The target was the UspA domain protein from Ammonifex.

Target sequence: MRKILVPVDGSENSLRALREGIKLARISGQAKLTILTVVPPVDPTFEYGPWLTREQVEEAEKKAAEKILDQAEKVVQEEGYQADRVVLVGDAGQEIADYAAKEGYDLIVMGSRGMSPLKGIFLGSVSTKVIALAPCPVVIVK

Starting nanobody (VHH), numbered sequentially rather than by an antibody scheme: QVQLVESGGGLVQVGGSLRLSCVVSGSTSSYLPMGWYRQAPGKRREMVADIYSGGSAYYAGSVKGRFTISRDNAKKTSYLQMNNVKPEDTGVYYCRLGYFNSYWGQGTQVTVSS

Every structure and binding outcome here was computed, and none rests on an experimental measurement.

## Mutant 1: S53H and Y99I

Our model estimated that S53H with Y99I greatly diminished binding, and it could not place the mutant reliably. In the starting design, the first incumbent, Ser53 of CDR2 hydrogen-bonded to the target's Glu95 and made a backbone hydrogen bond with Lys102. The binder's Tyr99, in CDR3, lay against the target's Glu58 and Val89 and hydrogen-bonded to Glu61 and the Val42 backbone. Isoleucine has no hydroxyl, and histidine is much larger than serine, so either substitution could have been responsible.

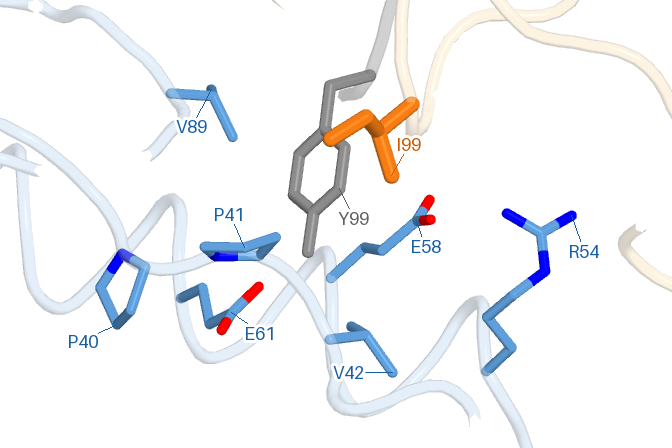
Y99I near target Val42, Glu58, Glu61 and Val89, with the old side chain gray, the new one orange and target residues blue. Each close-up shows one of several predicted models, with close polar atoms joined by dashes; a bond that most other predictions lack is treated as absent in the text.

## Mutant 2: R96Y

The way I saw the prediction, R96Y was a large loss for binding. Arg96 of CDR3 had formed a salt bridge with the target's Glu58, despite lying near the similarly charged Arg54. With tyrosine, no dependable pose emerged. The salt bridge was probably worth more than relief from the repulsion, although the ring may also have fitted poorly.

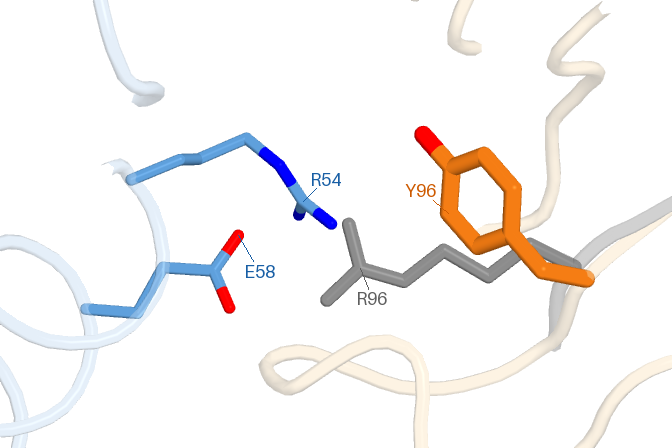
R96Y near target Arg54 and Glu58.

## Mutant 3: A57T

According to the prediction, A57T made the binder better at holding the target. Neither alanine nor threonine at this CDR2 position touched the target consistently, so the contacts did not explain the gain. Threonine favors extended backbone conformations and may have steadied the neighboring residues. This mutant became the incumbent.

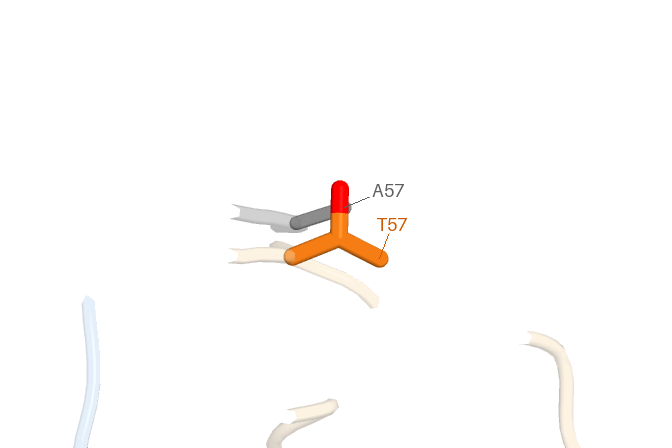
A57T, with no target residue close enough to be drawn.

## Mutant 4: Y31F and G54A

Our model estimated that Y31F with G54A boosted binding. In CDR1, Phe31 kept the tyrosine's contacts with the target's Leu88, Tyr99, Lys102 and Glu103, but gave up the hydrogen bond to Glu103. In CDR2, Gly54 had made backbone hydrogen bonds to the target's Gln94 and Glu95. Ala54 retained the bond to Glu95 and nestled against Gln94, Glu95 and Asp98. A methyl group filling space beside this helix was a plausible benefit, but neither substitution was tested alone. Both were carried forward.

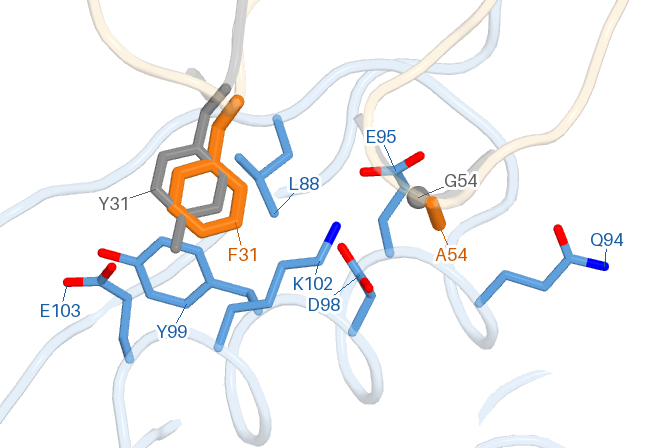
Y31F and G54A near target Leu88, Gln94, Glu95, Asp98, Tyr99, Lys102 and Glu103.

## Mutant 5: Y58N

As I read the prediction, Y58N was a major loss for binding. Tyr58 of CDR2 had rested on the target's loop residues Pro41 and Pro44. Asn58 met the target's Phe46 instead, the pose shifted, and the binder's Phe100 lost contact with the target's Val87. Proline rings offer a nonpolar surface, which a short, polar amide probably covered poorly. The incumbent stood.

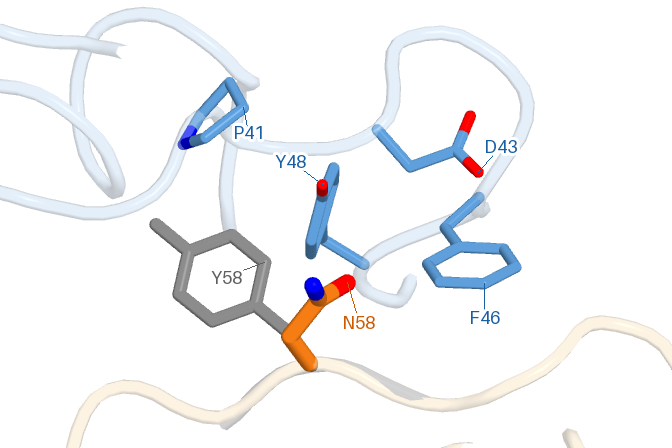
Y58N near target Pro41, Asp43, Phe46 and Tyr48.

## Mutant 6: S53N and A54S

According to the prediction, S53N with A54S made the binder worse at holding the target. Asn53 still hydrogen-bonded to the target's Glu95 and added a bond to Asp98, which the binder's Phe31 now also touched. Ser54, however, only grazed the target's Gln94 and Glu95, without alanine's snug fit or backbone hydrogen bond, and the binder's Tyr52 lost contact with the target's Gly90. The added polar contact apparently did not make up for a looser CDR2, though the blame could not be divided. Neither substitution was kept.

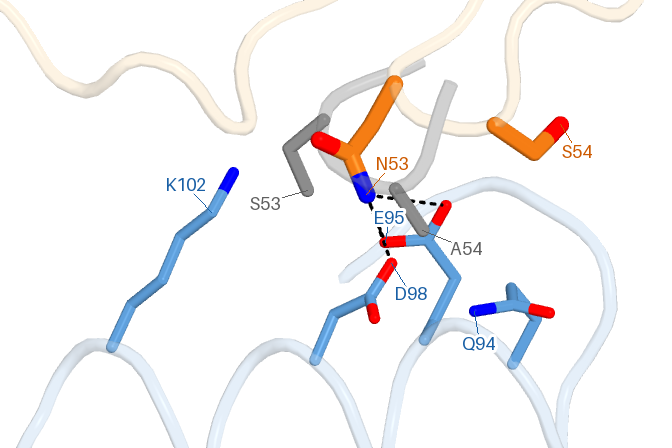
S53N and A54S near target Gln94, Glu95, Asp98 and Lys102.

## Mutant 7: F31Y and D50E

Our model estimated that F31Y with D50E strengthened binding. Restoring Tyr31 recovered the hydrogen bond to the target's Glu103 while preserving the ring's other contacts. In CDR2, Glu50 maintained the salt bridge that Asp50 had made with the target's Arg54, although it also came near the negatively charged Glu58. The regained hydrogen bond, a better reach to the arginine, or both could have helped. Both substitutions passed into the new incumbent.

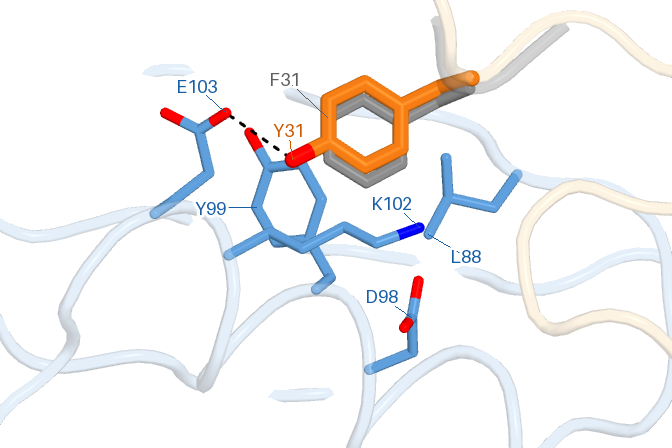
F31Y near target Leu88, Tyr99, Lys102 and Glu103.

## Mutant 8: Y31A

To my eye, Y31A was a severe loss for predicted binding. Tyr31 had spanned the target's Leu88, Tyr99, Lys102 and Glu103, whereas alanine reached only Tyr99. The binder's Pro33 also lost contact with the target's Val89, and a new hydrogen bond from the binder's Ser53 to the target's Asp98 did not compensate. Because phenylalanine had served in an earlier incumbent, the ring seemed to matter more than its hydroxyl. Tyr31 was retained.

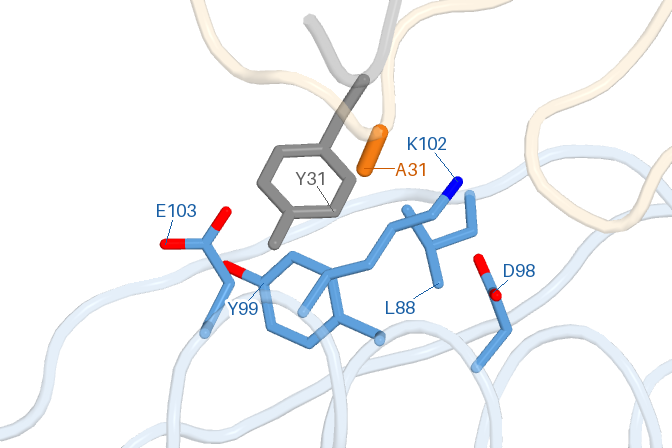
Y31A near target Leu88, Tyr99, Lys102 and Glu103.

## Mutant 9: N101T

According to the prediction, N101T left the binder about as good at holding the target as before. Asn101 of CDR3 had only brushed the target's Lys62, and threonine made no lasting contact. A residue so peripheral presumably had little to lose. The incumbent kept its asparagine.

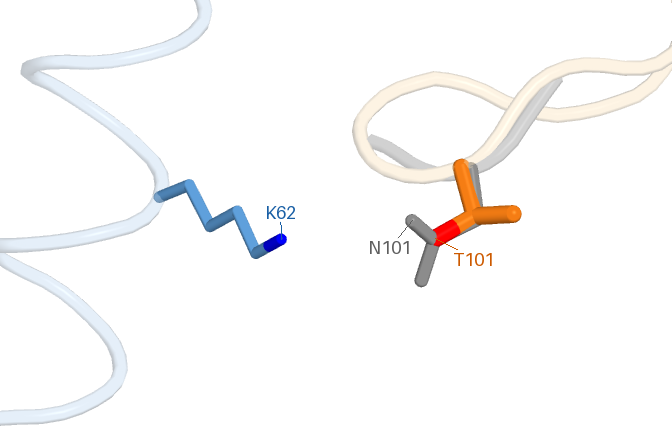
N101T near target Lys62.

## Mutant 10: S53T and Y99R

Our model estimated that S53T with Y99R diminished binding. Thr53 made a backbone hydrogen bond to the target's Glu95 but lacked serine's side-chain bond to that residue and its backbone bond to Lys102. Arg99 still lay against the target's Glu58 and Val89 and gained a salt bridge with Glu58. However, it lost tyrosine's hydrogen bonds to Glu61 and the Val42 backbone and brought positive charge near Arg54. These costs, arising at both positions, appeared to outweigh the salt bridge and a new hydrogen bond between the binder's Ser56 and the target's Gln94. The pair was discarded.

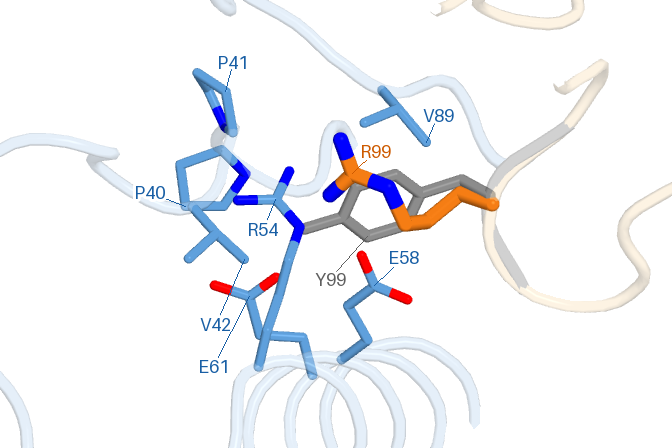
Y99R near target Val42, Arg54, Glu58, Glu61 and Val89.

## Mutant 11: Y58L

The way I saw the prediction, Y58L was a gain for binding. Leucine covered the target's Pro41 and Pro44 just as tyrosine had, so the contacts alone did not account for the improvement. Taken with Y58N, the result suggested that this site called for a substantial nonpolar surface but needed neither an aromatic ring nor a hydroxyl. This mutant became the incumbent.

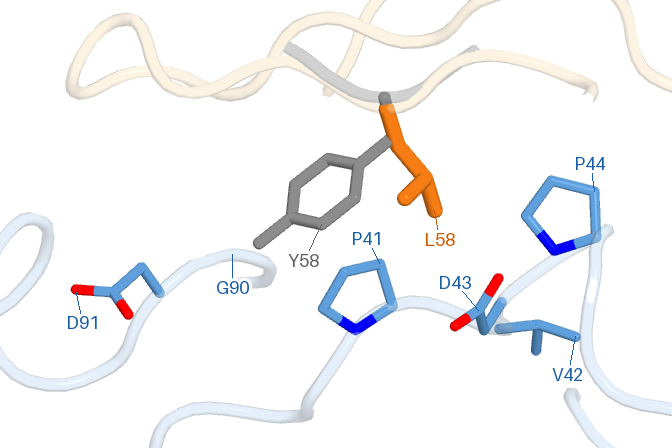
Y58L near target Pro41, Val42, Asp43 and Pro44.

## Mutant 12: Y99D

According to the prediction, Y99D made the binder far worse at holding the target, and its placement became uncertain. The binder's Tyr99 had leaned against the target's Glu58 and Val89 while hydrogen-bonding to Glu61. Aspartate would cover less surface and set a negative charge beside those glutamates. Along with the isoleucine and arginine mutants, this pointed to a preference for a large, neutral side chain able to donate a hydrogen bond. Tyrosine stayed.

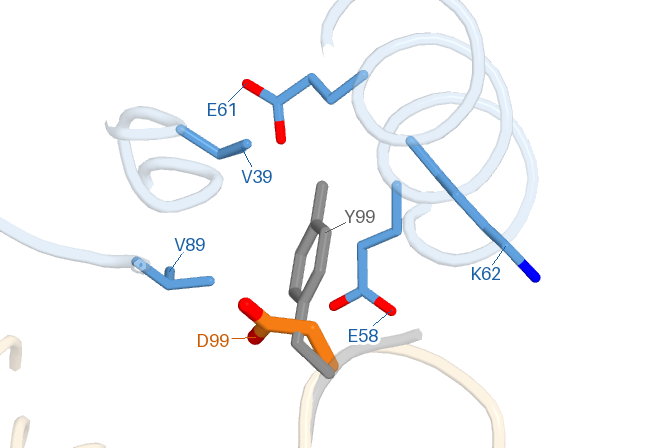
Y99D near target Glu58, Glu61 and Val89.

## Mutant 13: Y31L and S53H

Our model estimated that Y31L with S53H sharply diminished binding, and it found no trustworthy arrangement for the complex. Leu31 lacked both the flat ring that had lain across the target's Leu88, Tyr99 and Lys102 and the hydroxyl that had bonded to Glu103. His53 may have crowded the space where serine bonded to the target's Glu95 and Lys102. Histidine had now appeared in two unfavorable mutants, but never alone, so its share remained unknown. The incumbent was unchanged.

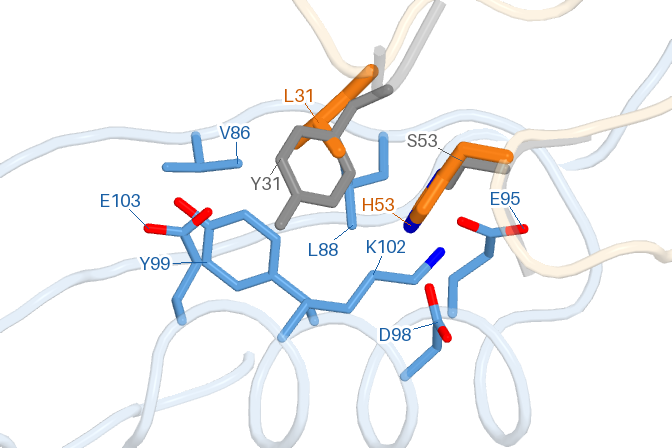
Y31L and S53H near target Leu88, Glu95, Tyr99, Lys102 and Glu103.

## Mutant 14: Y52V and A54I

As I read the prediction, Y52V with A54I was a heavy loss for binding. Tyr52 of CDR2 had covered the target's Pro41, Val89 and Gly90, while Ala54 fitted against Gln94, Glu95 and Asp98. Valine might have left a gap at the first site, and isoleucine might have overfilled the second. With no reliable pose, neither idea could be checked, and both substitutions were dropped.

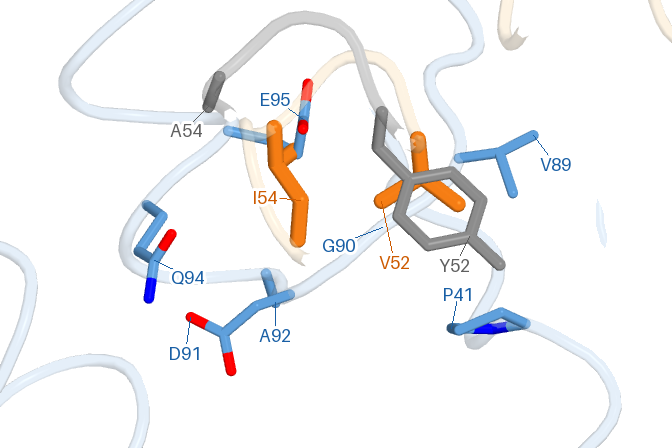
Y52V and A54I near target Pro41, Val89, Gly90, Gln94 and Glu95.

## Mutant 15: Y52F

According to the prediction, Y52F made the binder much worse at holding the target. Only a hydroxyl was removed, yet the complex could no longer be modelled with confidence. Tyr52 had shown no hydrogen bond to the target, only close contact with Pro41, Val89 and Gly90, so its contacts did not explain the size of the effect. The hydroxyl may have completed the fit or supported the binder's own loop. Tyr52 remained.

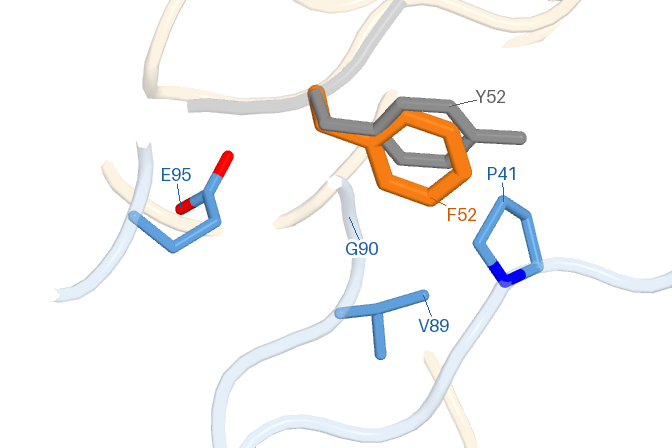
Y52F near target Pro41, Val89, Gly90 and Glu95.

## Mutant 16: Y52F and R96D

Our model estimated that Y52F with R96D greatly weakened binding, again without a credible pose. Aspartate at binder position 96 might have attracted the target's Arg54, but it would have replaced the salt bridge to Glu58 with repulsion. Since Y52F alone had already been so damaging, the mutant showed only that this charge reversal did not rescue it. The incumbent stood.

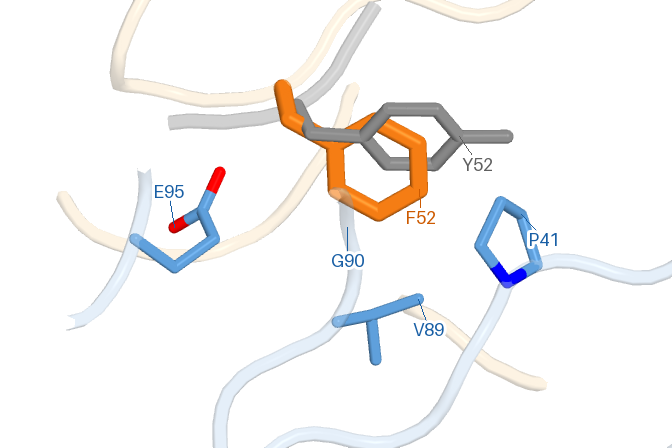
Y52F near target Pro41, Val89, Gly90 and Glu95.

## Mutant 17: Y31F and F100H

To my eye, Y31F with F100H was a large loss for predicted binding, and the binder's position was left in doubt. Phe100 of CDR3 had rested against the target's Val39 and Lys62, where the smaller, more polar histidine would probably suit the valine and the lysine's hydrocarbon stem less well. Phe31 could not hydrogen-bond to the target's Glu103, but it had been tolerated earlier. F100H was therefore the likelier cause, though it was not isolated. Neither substitution was kept.

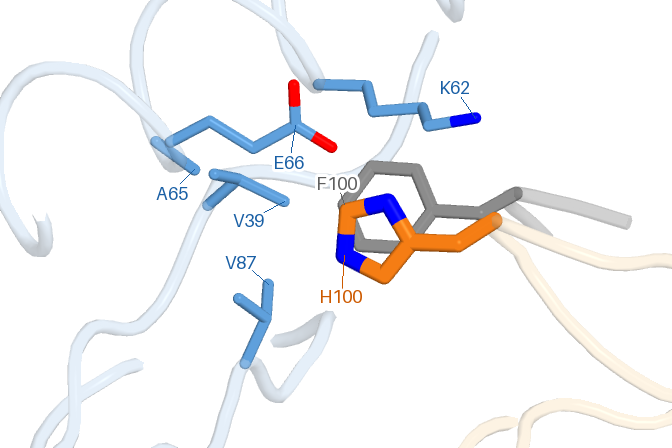
F100H near target Val39, Lys62, Ala65 and Val87.

## Mutant 18: S56Y

According to the prediction, S56Y made the binder far worse at holding the target. Ser56 of CDR2 had made only glancing contact with the target's Gly90, Asp91, Gln94 and Glu95, and the tyrosine mutant yielded no convincing pose. Light contact evidently need not mean spare room, and a bulky ring may have pushed the loop away from the target. The incumbent was retained.

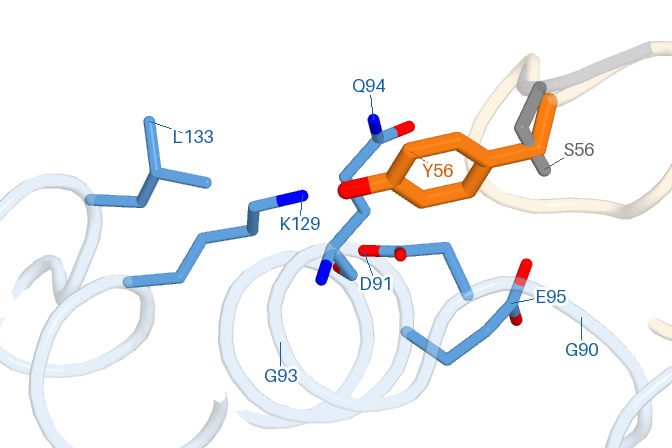
S56Y near target Gly90, Asp91, Gln94 and Glu95.

## The resulting design

The best design overall was mutant 11, which differed from the start by D50E, G54A, A57T and Y58L, all in CDR2. It was predicted to bind far better than the starting nanobody, and its interface was modelled with confidence.

Final sequence: QVQLVESGGGLVQVGGSLRLSCVVSGSTSSYLPMGWYRQAPGKRREMVAEIYSAGSTLYAGSVKGRFTISRDNAKKTSYLQMNNVKPEDTGVYYCRLGYFNSYWGQGTQVTVSS

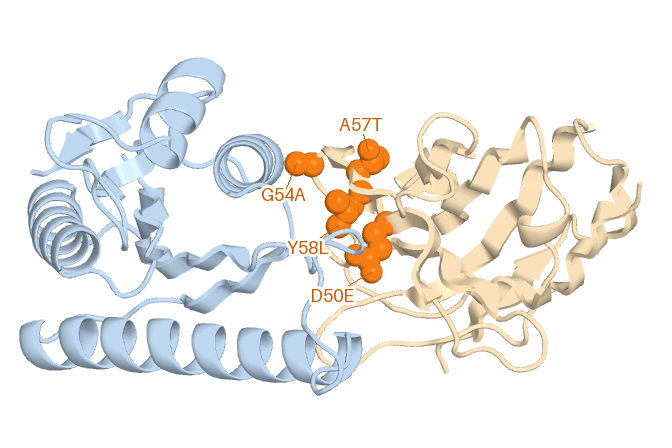
The whole final complex, with the target pale blue, the binder pale orange and the side chains that differ from the start as orange spheres.

## What the predictions favored

The predictions favored a binder that covered the target's exposed hydrocarbon surfaces with large side chains. These were an aromatic ring at position 31 against the target's Leu88, Tyr99 and Lys102; tyrosine specifically at 52 against Pro41, Val89 and Gly90; and a nonpolar residue at 58, preferably leucine, against Pro41 and Pro44. In CDR3, they favored tyrosine at 99 beside the target's Glu58, Glu61 and Val89 and, less certainly, phenylalanine at 100 against Val39 and Lys62.

Near the target's Gln94 and Glu95, the preferred binder residues were small: Ser53, Ala54 and Ser56, although the evidence for the first two came from paired substitutions. Charges were matched in the best design, with the binder's Arg96 facing the target's Glu58 and its Glu50 facing Arg54. Thr57 was favored without steady target contact.

The changes to avoid, by these predictions, were shrinking position 31 to alanine, removing the Tyr52 hydroxyl, adding bulk at 56, placing a short polar residue at 58, giving up Arg96, and putting a negative charge at 99.